User: I'm looking at a helical surface with a chemical problem. Its middle is greasy, with leucines, a valine, a phenylalanine and an exposed tryptophan, but acidic side chains are scattered around it, along with a lysine. A binder has to cover the grease without leaving those charges unanswered. The target is a ribbon-helix-helix protein of the CopG family, from an unclassified Candidatus Bathyarchaeota, and the starting binder is a nanobody.

Target: MQKTAERLVVPVRFSRSEIEKIDKTVERLGLKSRSELIREATEKYIQEAGSLKVIEIRDNVSLQEAKAEILAYLRHHKEAETFDIANDLRLDLDLTVRALKELWEEGKVS
Starting nanobody: QVQLVESGGGSVQAGGSLRLSCAASGSSGKPKSKAWFRQAPGKGREGVAVISSGTIYADAVKGRFTISQDNAKNTLYLQMNSLKPEDTAMYYCAAGIFVGGSRGALNEKLWHYWGQGTQVTVSS

In silico complex, binder last:
């Protein structure tokens, strides 16, 4: 056995609404199980792991609007990182990076 | 403003070692996260090593390269051991803010300040 004949169990928790969406997607795509969907989505995400989360990005946010939203966000999220900020605010990554740099140079964030 | 200047590049035979240095200066505060990136001819710039709350290495260099810093001298280092021809590239120092310790930190788009690079050439 190549030591990889068995799959390991990774316990994860989903909300009820998340499970309902998963089940609908499994049916729509004709997949065999929740586990198959999760494995395929995980593999796809890992293969596409990179600089940008493409979906749900707002495309009409100015730099000044982004800076204001980021400041408001950081009042409630002490341990935030750039990806968290971009994802939670649904901002383009390049815009988020630029906004953070300007705020930092202005002394408004640390 | 943050200025970054790399040094320590050069030519070495496969199996050899080099130590890169990156001196940071400027009038602004000191970004907390530092990294090394590299770019081989005709390829994109890829993350090599990150130091922030912890350290992260690209798989291709894990166990061979070590990132470290000397805060008193504002200097970042990359110790490169067991060098291979595929390590040949222009090496860049980077500094960033709000860059965490996840593998996403190897994404060049997160980094705010960049040096001009130092060439490393590894011959077989």

What should I know before we take the edits in turn?

Expert: Everything here, structures and binding effects alike, is computed, and no experiment has checked it. Residues are numbered sequentially along each chain. In the starting model, the nanobody's CDR3 does most of the work. Phe98 and Leu110 sit among the target's hydrophobic residues, while Ile97, His112 and Tyr113 lie along the helix that carries the target's Leu100, Lys101 and Trp104. Val2 in the framework and Ser28 and Pro31 in CDR1 also touch Trp104. This design is the first parent, and an edit is carried forward only if it is predicted to improve on the parent.

User: True or false: with Gly101→Phe in CDR3, the binder is predicted to bind the target less well than the parent.

Expert: True; weaker binding is predicted. Gly101 makes only a slight contact with the target's Glu81. The model can't place Phe101 reliably, so its new contacts are unknown. A large aromatic ring probably suits this spot beside an acid poorly. The parent stays.

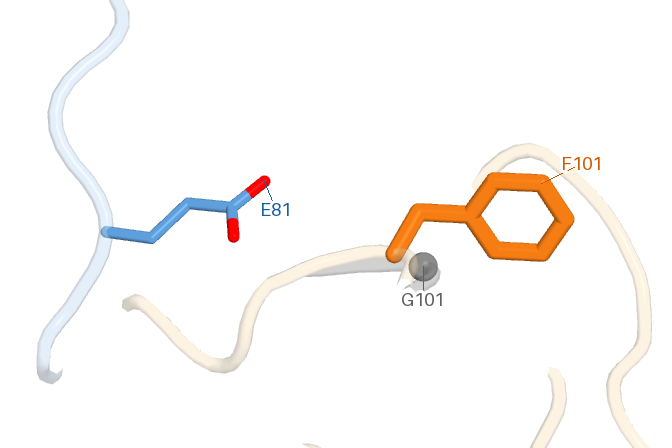
Gly101→Phe laid onto the parent's pose, with the old side chain gray, the new one orange and the target's Glu81 blue. These views use one predicted model apiece and draw its polar contacts as dashes; the description keeps to bonds found in a majority of the models.

User: Does Leu110→Phe, also in CDR3, help or hurt predicted binding?

Expert: It hurts, according to the prediction. The parent's Leu110 nestles against the target's Thr82, Phe83 and Leu93. With Phe110 the modelled interface becomes uncertain, so there are no dependable contacts to compare. Phe is just as greasy but larger, and its bulk may be the trouble. Leu110 remains.

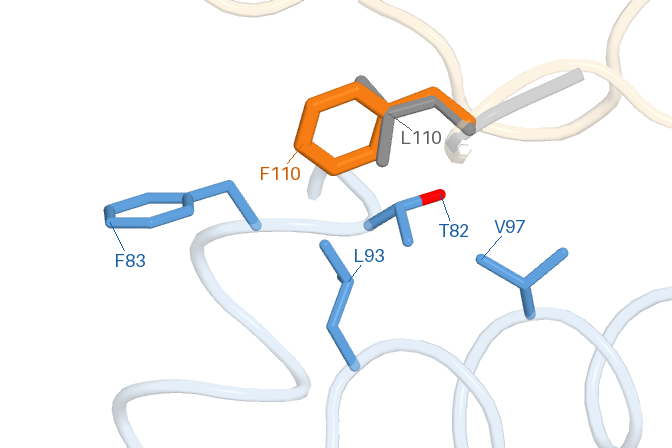
Leu110→Phe, with the target's Thr82, Phe83, Leu93 and Val97.

User: And Phe98→Lys, help or hurt?

Expert: Hurt, by prediction. Phe98 lies against the target's Leu74, Glu81, Leu100 and Val109, while its backbone hydrogen-bonds with Thr82. The Lys98 model is too unsure to show what replaces this. The likely cost is putting a charged chain where an aromatic ring was covering hydrophobic surface. The parent is unchanged.

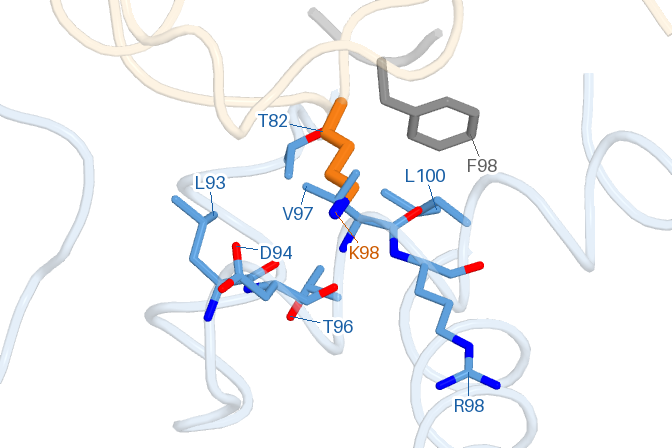
Phe98→Lys laid onto the parent's pose, with the target's Thr82, Leu93, Asp94, Thr96, Val97, Arg98 and Leu100.

User: Is there any predicted binding penalty from Tyr113→Phe, near the end of CDR3?

Expert: None, and no bonus either. Tyr113 rests on the target's Lys101 and Trp104 and hydrogen-bonds to Glu105. Phe113 keeps both packing contacts but, having no hydroxyl, loses the hydrogen bond. The pose also shifts. The retained aromatic ring may account for the level result. A tie isn't carried forward, so Tyr113 stays.

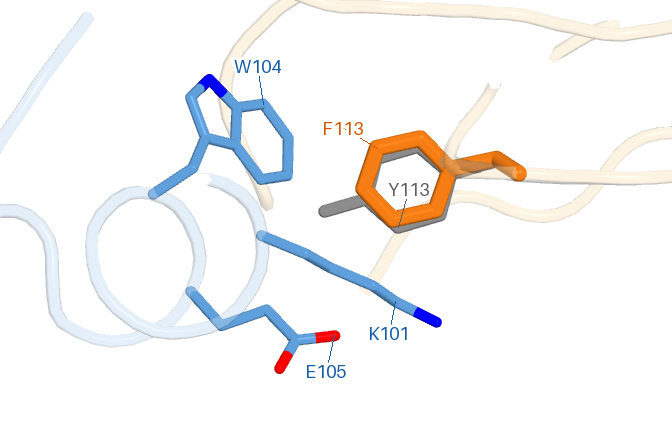
Tyr113→Phe in its new pose, with the old binder laid on and the target's Lys101, Trp104 and Glu105 drawn.

User: Would the Ile97→Leu variant bind the target weaker than the parent, or stronger?

Expert: Weaker, most likely, in the model's view. Ile97, in CDR3, packs against the target's Leu100 and Trp104. Leu97 is equally greasy and about the same size, but its pose can't be trusted. Only the branching of the side chain differs, and the contacts don't explain the loss. Ile97 stays.

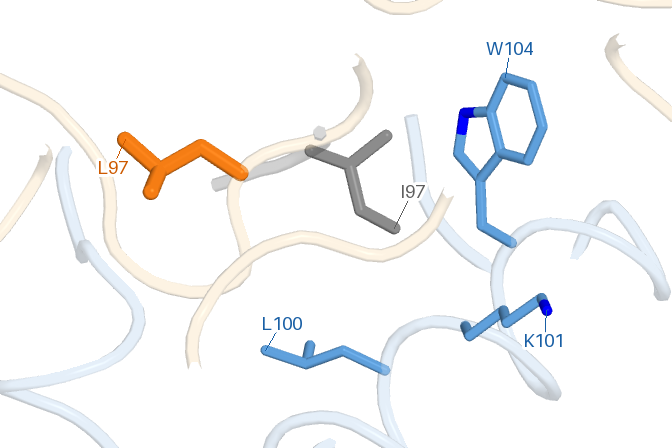
Ile97→Leu laid onto the parent's pose, with the target's Leu100, Lys101 and Trp104.

User: Does Asn107→Met, in CDR3, gain or lose predicted affinity compared with the parent?

Expert: It gains predicted affinity. Asn107 only grazes the target's Ser51, whereas Met107 packs on Phe83. Nearby, the binder's Lys109 now forms a salt bridge with Asp94. Val2 and Ser28 let go of Trp104, evidently an affordable loss. A greasy side chain probably suits Phe83 better than a polar one does. Met107 joins the parent.

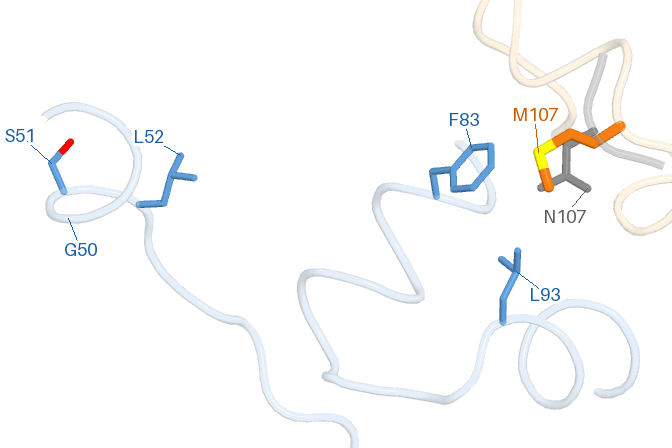
Asn107→Met, with the target's Gly50, Ser51, Leu52, Phe83 and Leu93.

User: True or false: with Pro31→Arg in CDR1 and Gly100→Lys in CDR3 together, the binder is predicted to bind as well as the parent.

Expert: False; it is predicted to bind less well. Pro31 sits on the target's Trp104. Arg31 instead reaches Ser110 and hydrogen-bonds to the backbone of Lys78 and Ala80. Gly100 hardly meets Glu81, while Lys100 packs on it and adds a backbone hydrogen bond. Val2 also regains Trp104. These added contacts don't explain the decline, and the pair can't be separated. Neither edit is kept.

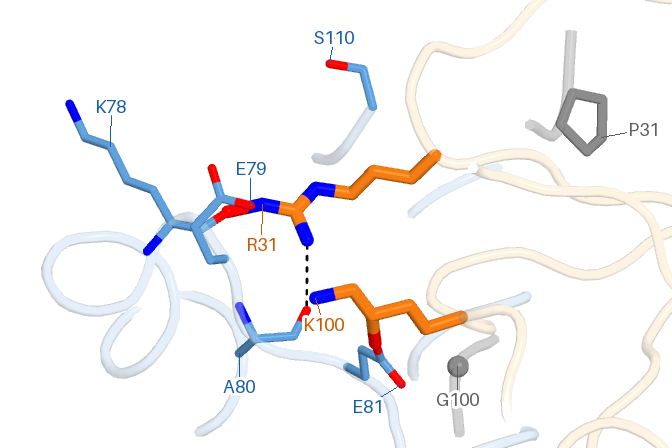
Pro31→Arg and Gly100→Lys in their new pose, with the old binder laid on and the target's Lys78, Glu79, Ala80, Glu81 and Ser110 drawn.

User: Does Tyr113→Leu hurt or help the binder's predicted binding?

Expert: It hurts. Tyr113 still has its packing on Lys101 and Trp104 and its hydrogen bond to Glu105 in this parent, but Leu113 yields no reliable pose. Phe113 held level earlier without the hydroxyl, so the missing aromatic ring is the likelier cause. Tyr113 stays.

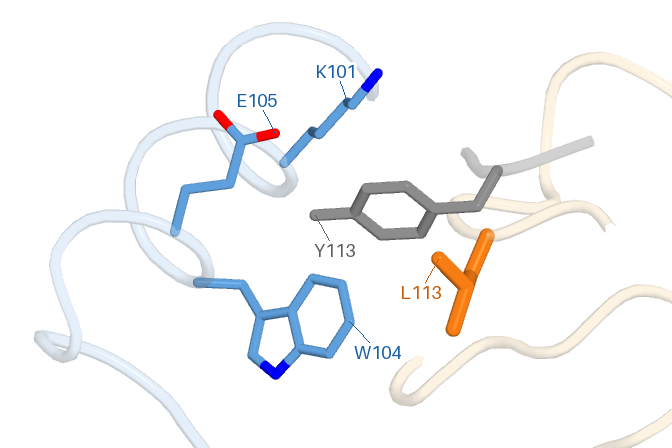
Tyr113→Leu, with the target's Lys101, Trp104 and Glu105.

User: Gly101→Ser is a much smaller change than the Phe at that position. Help or hurt?

Expert: Neither; predicted binding is about the same. Ser101, like Gly101, makes only marginal contact with the target's Glu81. Val2 and Ser28 touch Trp104 again, yet without a visible benefit. A small polar side chain seems to be tolerated here. Gly101 remains in the parent.

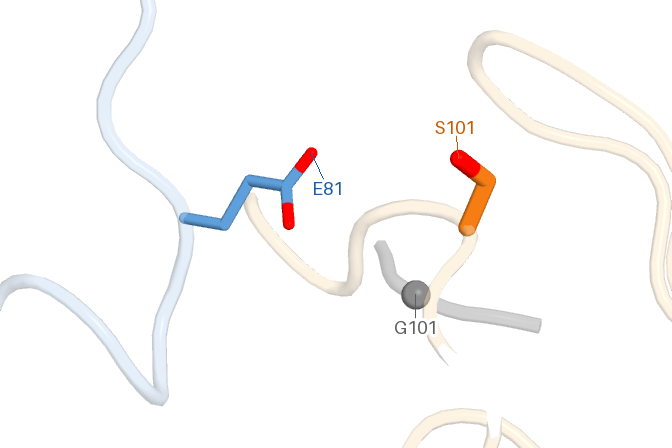
Gly101→Ser, with the target's Glu81.

User: Any predicted binding penalty from Gly104→Arg, in CDR3?

Expert: None; the prediction is a bonus. Gly104 only brushes the target's Phe83. Arg104 packs on that ring and forms salt bridges with Glu81 and Asp84, although the binder's Leu110 gives up its own contact with Phe83. Positive charge facing two acids is the probable source of the gain. Arg104 joins Met107 in the parent.

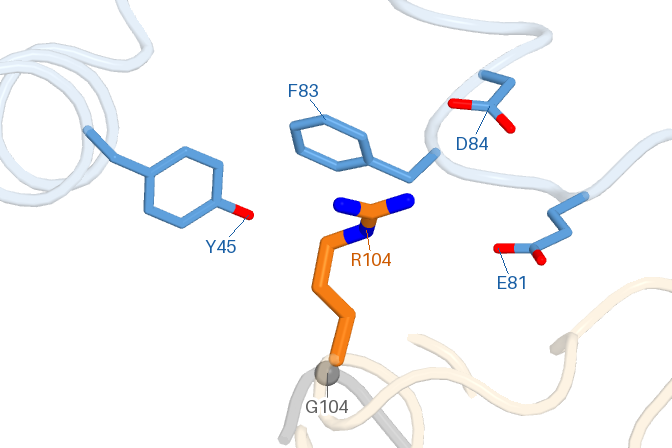
Gly104→Arg, with the target's Tyr45, Glu81, Phe83 and Asp84.

User: Would Phe98→Tyr make the binder weaker than this parent, or stronger?

Expert: Probably neither; the two are predicted to be roughly equal. Tyr98 keeps the packing on Leu74, Leu100 and Val109 and the backbone hydrogen bonds with Thr82. It loses the contact with Glu81, and Arg104 loses its salt bridge with Asp84. Keeping an aromatic ring probably preserves most of what Phe98 offers. Phe98 stays.

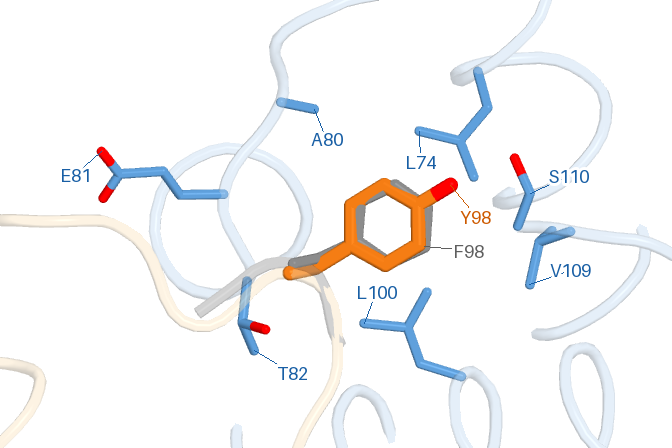
Phe98→Tyr, with the target's Leu74, Ala80, Glu81, Thr82, Leu100, Val109 and Ser110.

User: Now Pro31→Leu in CDR1 with His112→Trp in CDR3. Does that variant gain or lose predicted affinity?

Expert: It gains predicted affinity. Leu31 keeps Pro31's contact with the target's Trp104. His112 packs on Val97 and Lys101, and its side chain hydrogen-bonds to Val97's backbone. Trp112 trades this for packing on Leu100, Lys101 and Trp104, plus a backbone hydrogen bond to Lys101. Ile97 loses Leu100, and Phe98 loses Leu74. A larger aromatic side chain may cover this greasy stretch better, but the pair was not split, so credit stays shared. Both edits enter the parent.

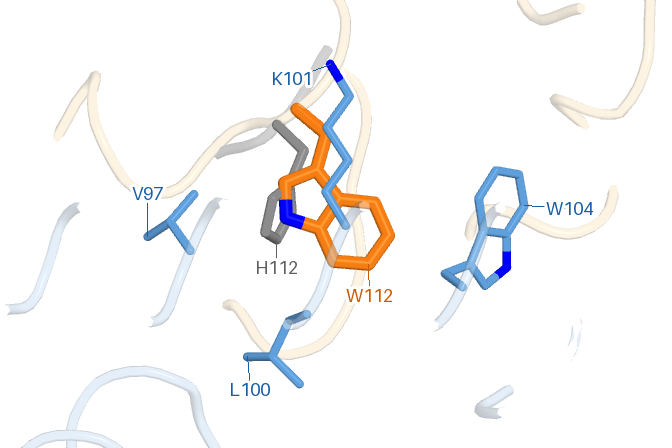
His112→Trp, with the target's Val97, Leu100, Lys101 and Trp104.

User: True or false: with Leu110→Val and Tyr113→Trp, the binder is predicted to bind less well than the parent.

Expert: True, and by a large margin. Val110 keeps Thr82 and Phe83 but loses Leu93. Trp113 keeps Trp104 but loses Lys101 and the hydrogen bond to Glu105. Elsewhere, Val2 and Leu31 leave Trp104, and Trp112 drops its backbone hydrogen bond to Lys101. The shorter Val probably fills less of the greasy pocket, but the edits' shares can't be told apart. Both are dropped.

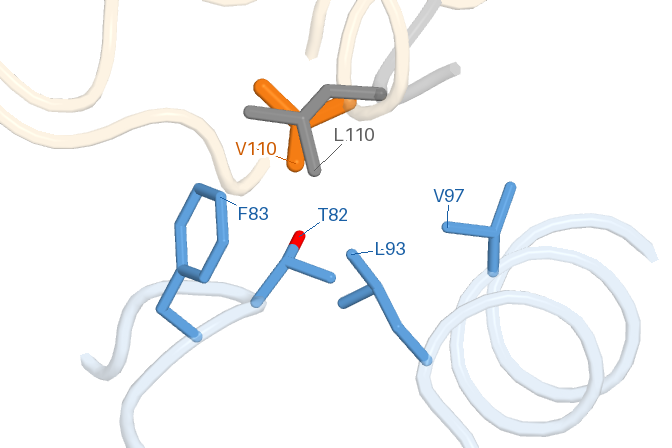
Leu110→Val, with the target's Thr82, Phe83, Leu93 and Val97.

User: Does pairing Phe98→Leu with Lys109→Asn, both in CDR3, hurt or help predicted binding?

Expert: It hurts. Leu98 keeps Glu81 and the backbone hydrogen bonds with Thr82, but no longer packs on Leu100 or Val109. Lys109 had packed on Leu93 and bridged to Asp94; Asn109 offers Asp94 only a hydrogen bond. Ile97 also leaves Trp104. Losing a positive charge beside an acid plausibly contributes, though neither edit can be blamed alone. The parent stands.

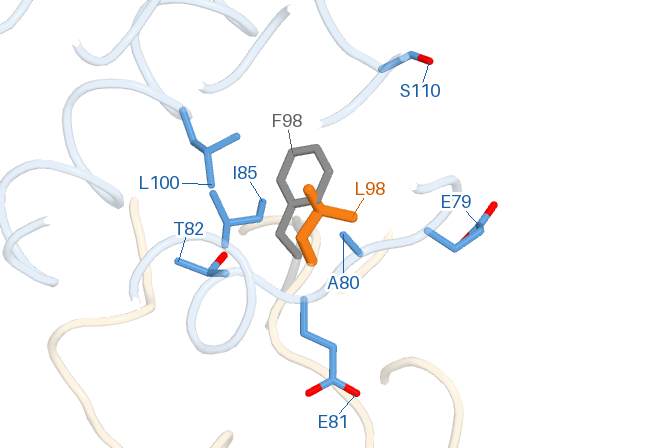
Phe98→Leu, with the target's Glu79, Ala80, Glu81, Thr82, Ile85, Leu100 and Ser110.

User: Phe98→Tyr returns, this time with Tyr113→Gln. Help or hurt?

Expert: Hurt, with a large predicted loss. Tyr98 keeps all of Phe98's contacts and adds Leu74. Gln113, however, barely reaches Trp104 and loses both Lys101 and the hydrogen bond to Glu105. Val2 leaves Trp104 too. Phe98→Tyr alone was level in an earlier parent, so the missing aromatic ring at 113 is the likelier culprit, though not a proven one. Neither edit is kept.

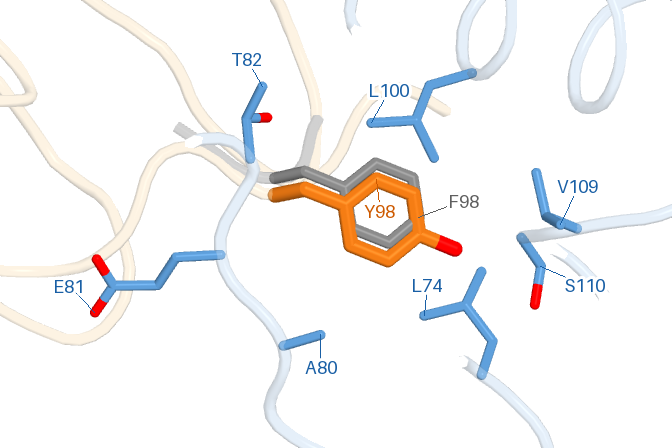
Phe98→Tyr, with the target's Leu74, Ala80, Glu81, Thr82, Leu100, Val109 and Ser110.

User: Any predicted binding penalty from Lys30→Arg in CDR1?

Expert: None, and no bonus either. Lys30 is only marginally in contact with the target's Trp104, while Arg30 packs on it. Both carry a positive charge, so the edit changes little chemically, and the extra contact brings no predicted gain. Lys30 stays.

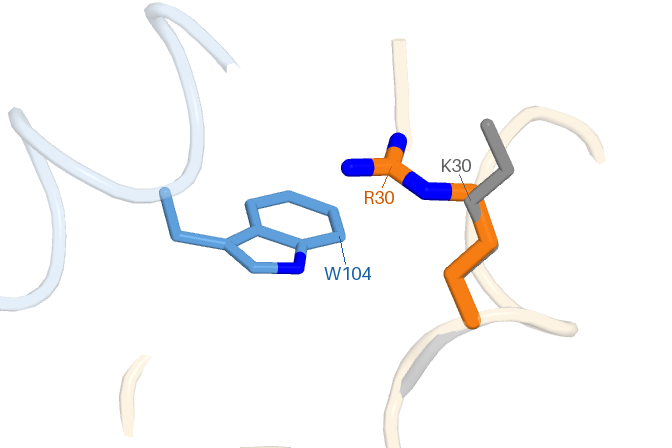
Lys30→Arg, with the target's Trp104.

User: Would Gly101→Asp leave the binder weaker than the parent, or stronger?

Expert: Probably neither; they are predicted to be roughly equal. Asp101 puts a negative charge near the target's Glu81, where Gly101 had only a slight contact. Some repulsion would be expected, and the contacts don't show why no penalty appears. Gly101 is retained.

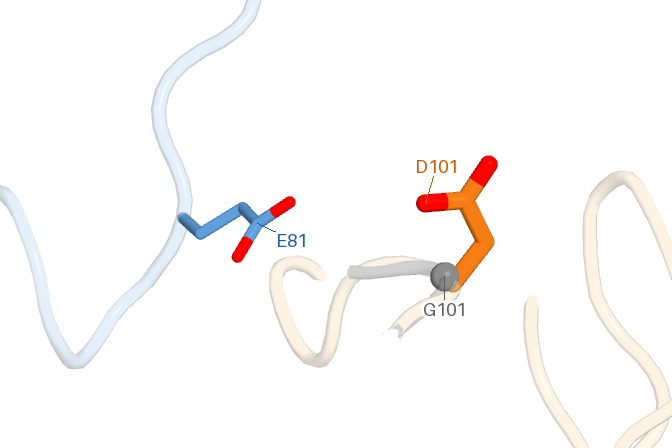
Gly101→Asp in its new pose, with the old binder laid on and the target's Glu81 drawn.

User: Which design is the overall best, then?

Expert: The parent carrying Pro31→Leu, Gly104→Arg, Asn107→Met and His112→Trp. It is predicted to bind far better than the starting nanobody, and its modelled interface is confident.

Best design: QVQLVESGGGSVQAGGSLRLSCAASGSSGKLKSKAWFRQAPGKGREGVAVISSGTIYADAVKGRFTISQDNAKNTLYLQMNSLKPEDTAMYYCAAGIFVGGSRRALMEKLWWYWGQGTQVTVSS

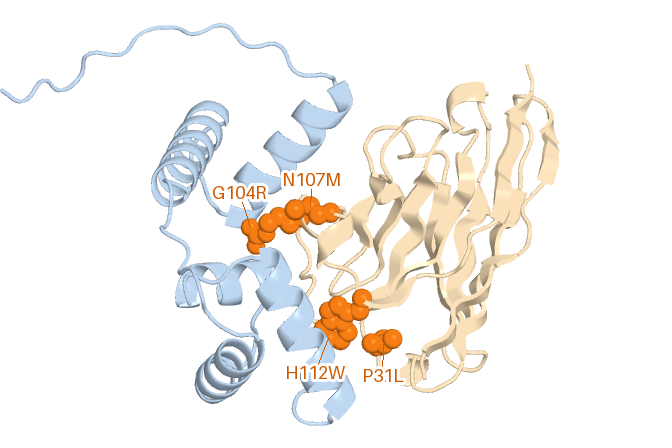
The whole final complex, with the target pale blue, the binder pale orange and the side chains that differ from the start as orange spheres.

User: So what does this target want from a binder?

Expert: The predictions favor greasy side chains over the hydrophobic surface and positive charge opposite the acids. At 98, an aromatic ring suits the pocket around the target's Leu100 and Val109: Phe and Tyr come out level, Lys does worse, and Leu does worse in a pair. At 110, Leu is the best choice seen, with Phe worse and Val part of a poor pair. Ile97 is preferred to Leu, for reasons the contacts don't reveal.

Met107 covers the target's Phe83, while Arg104 packs there too and answers Glu81. Lys109 pairs with Asp94, and the one trial that removes it fares worse, though alongside another edit. At 113, Tyr or Phe serves beside Lys101 and Trp104. Leu is worse, and Gln and Trp appear only in poor pairs. Trp112 and Leu31 arrive together in a successful pair, so their separate worth is open.

What the predictions advise against is a bulky aromatic at 101, where Gly, Ser and Asp are level, a charge in place of Phe98, and the loss of the ring at 113. More contacts alone are no guarantee: Arg31 with Lys100 adds several and is still predicted to be worse.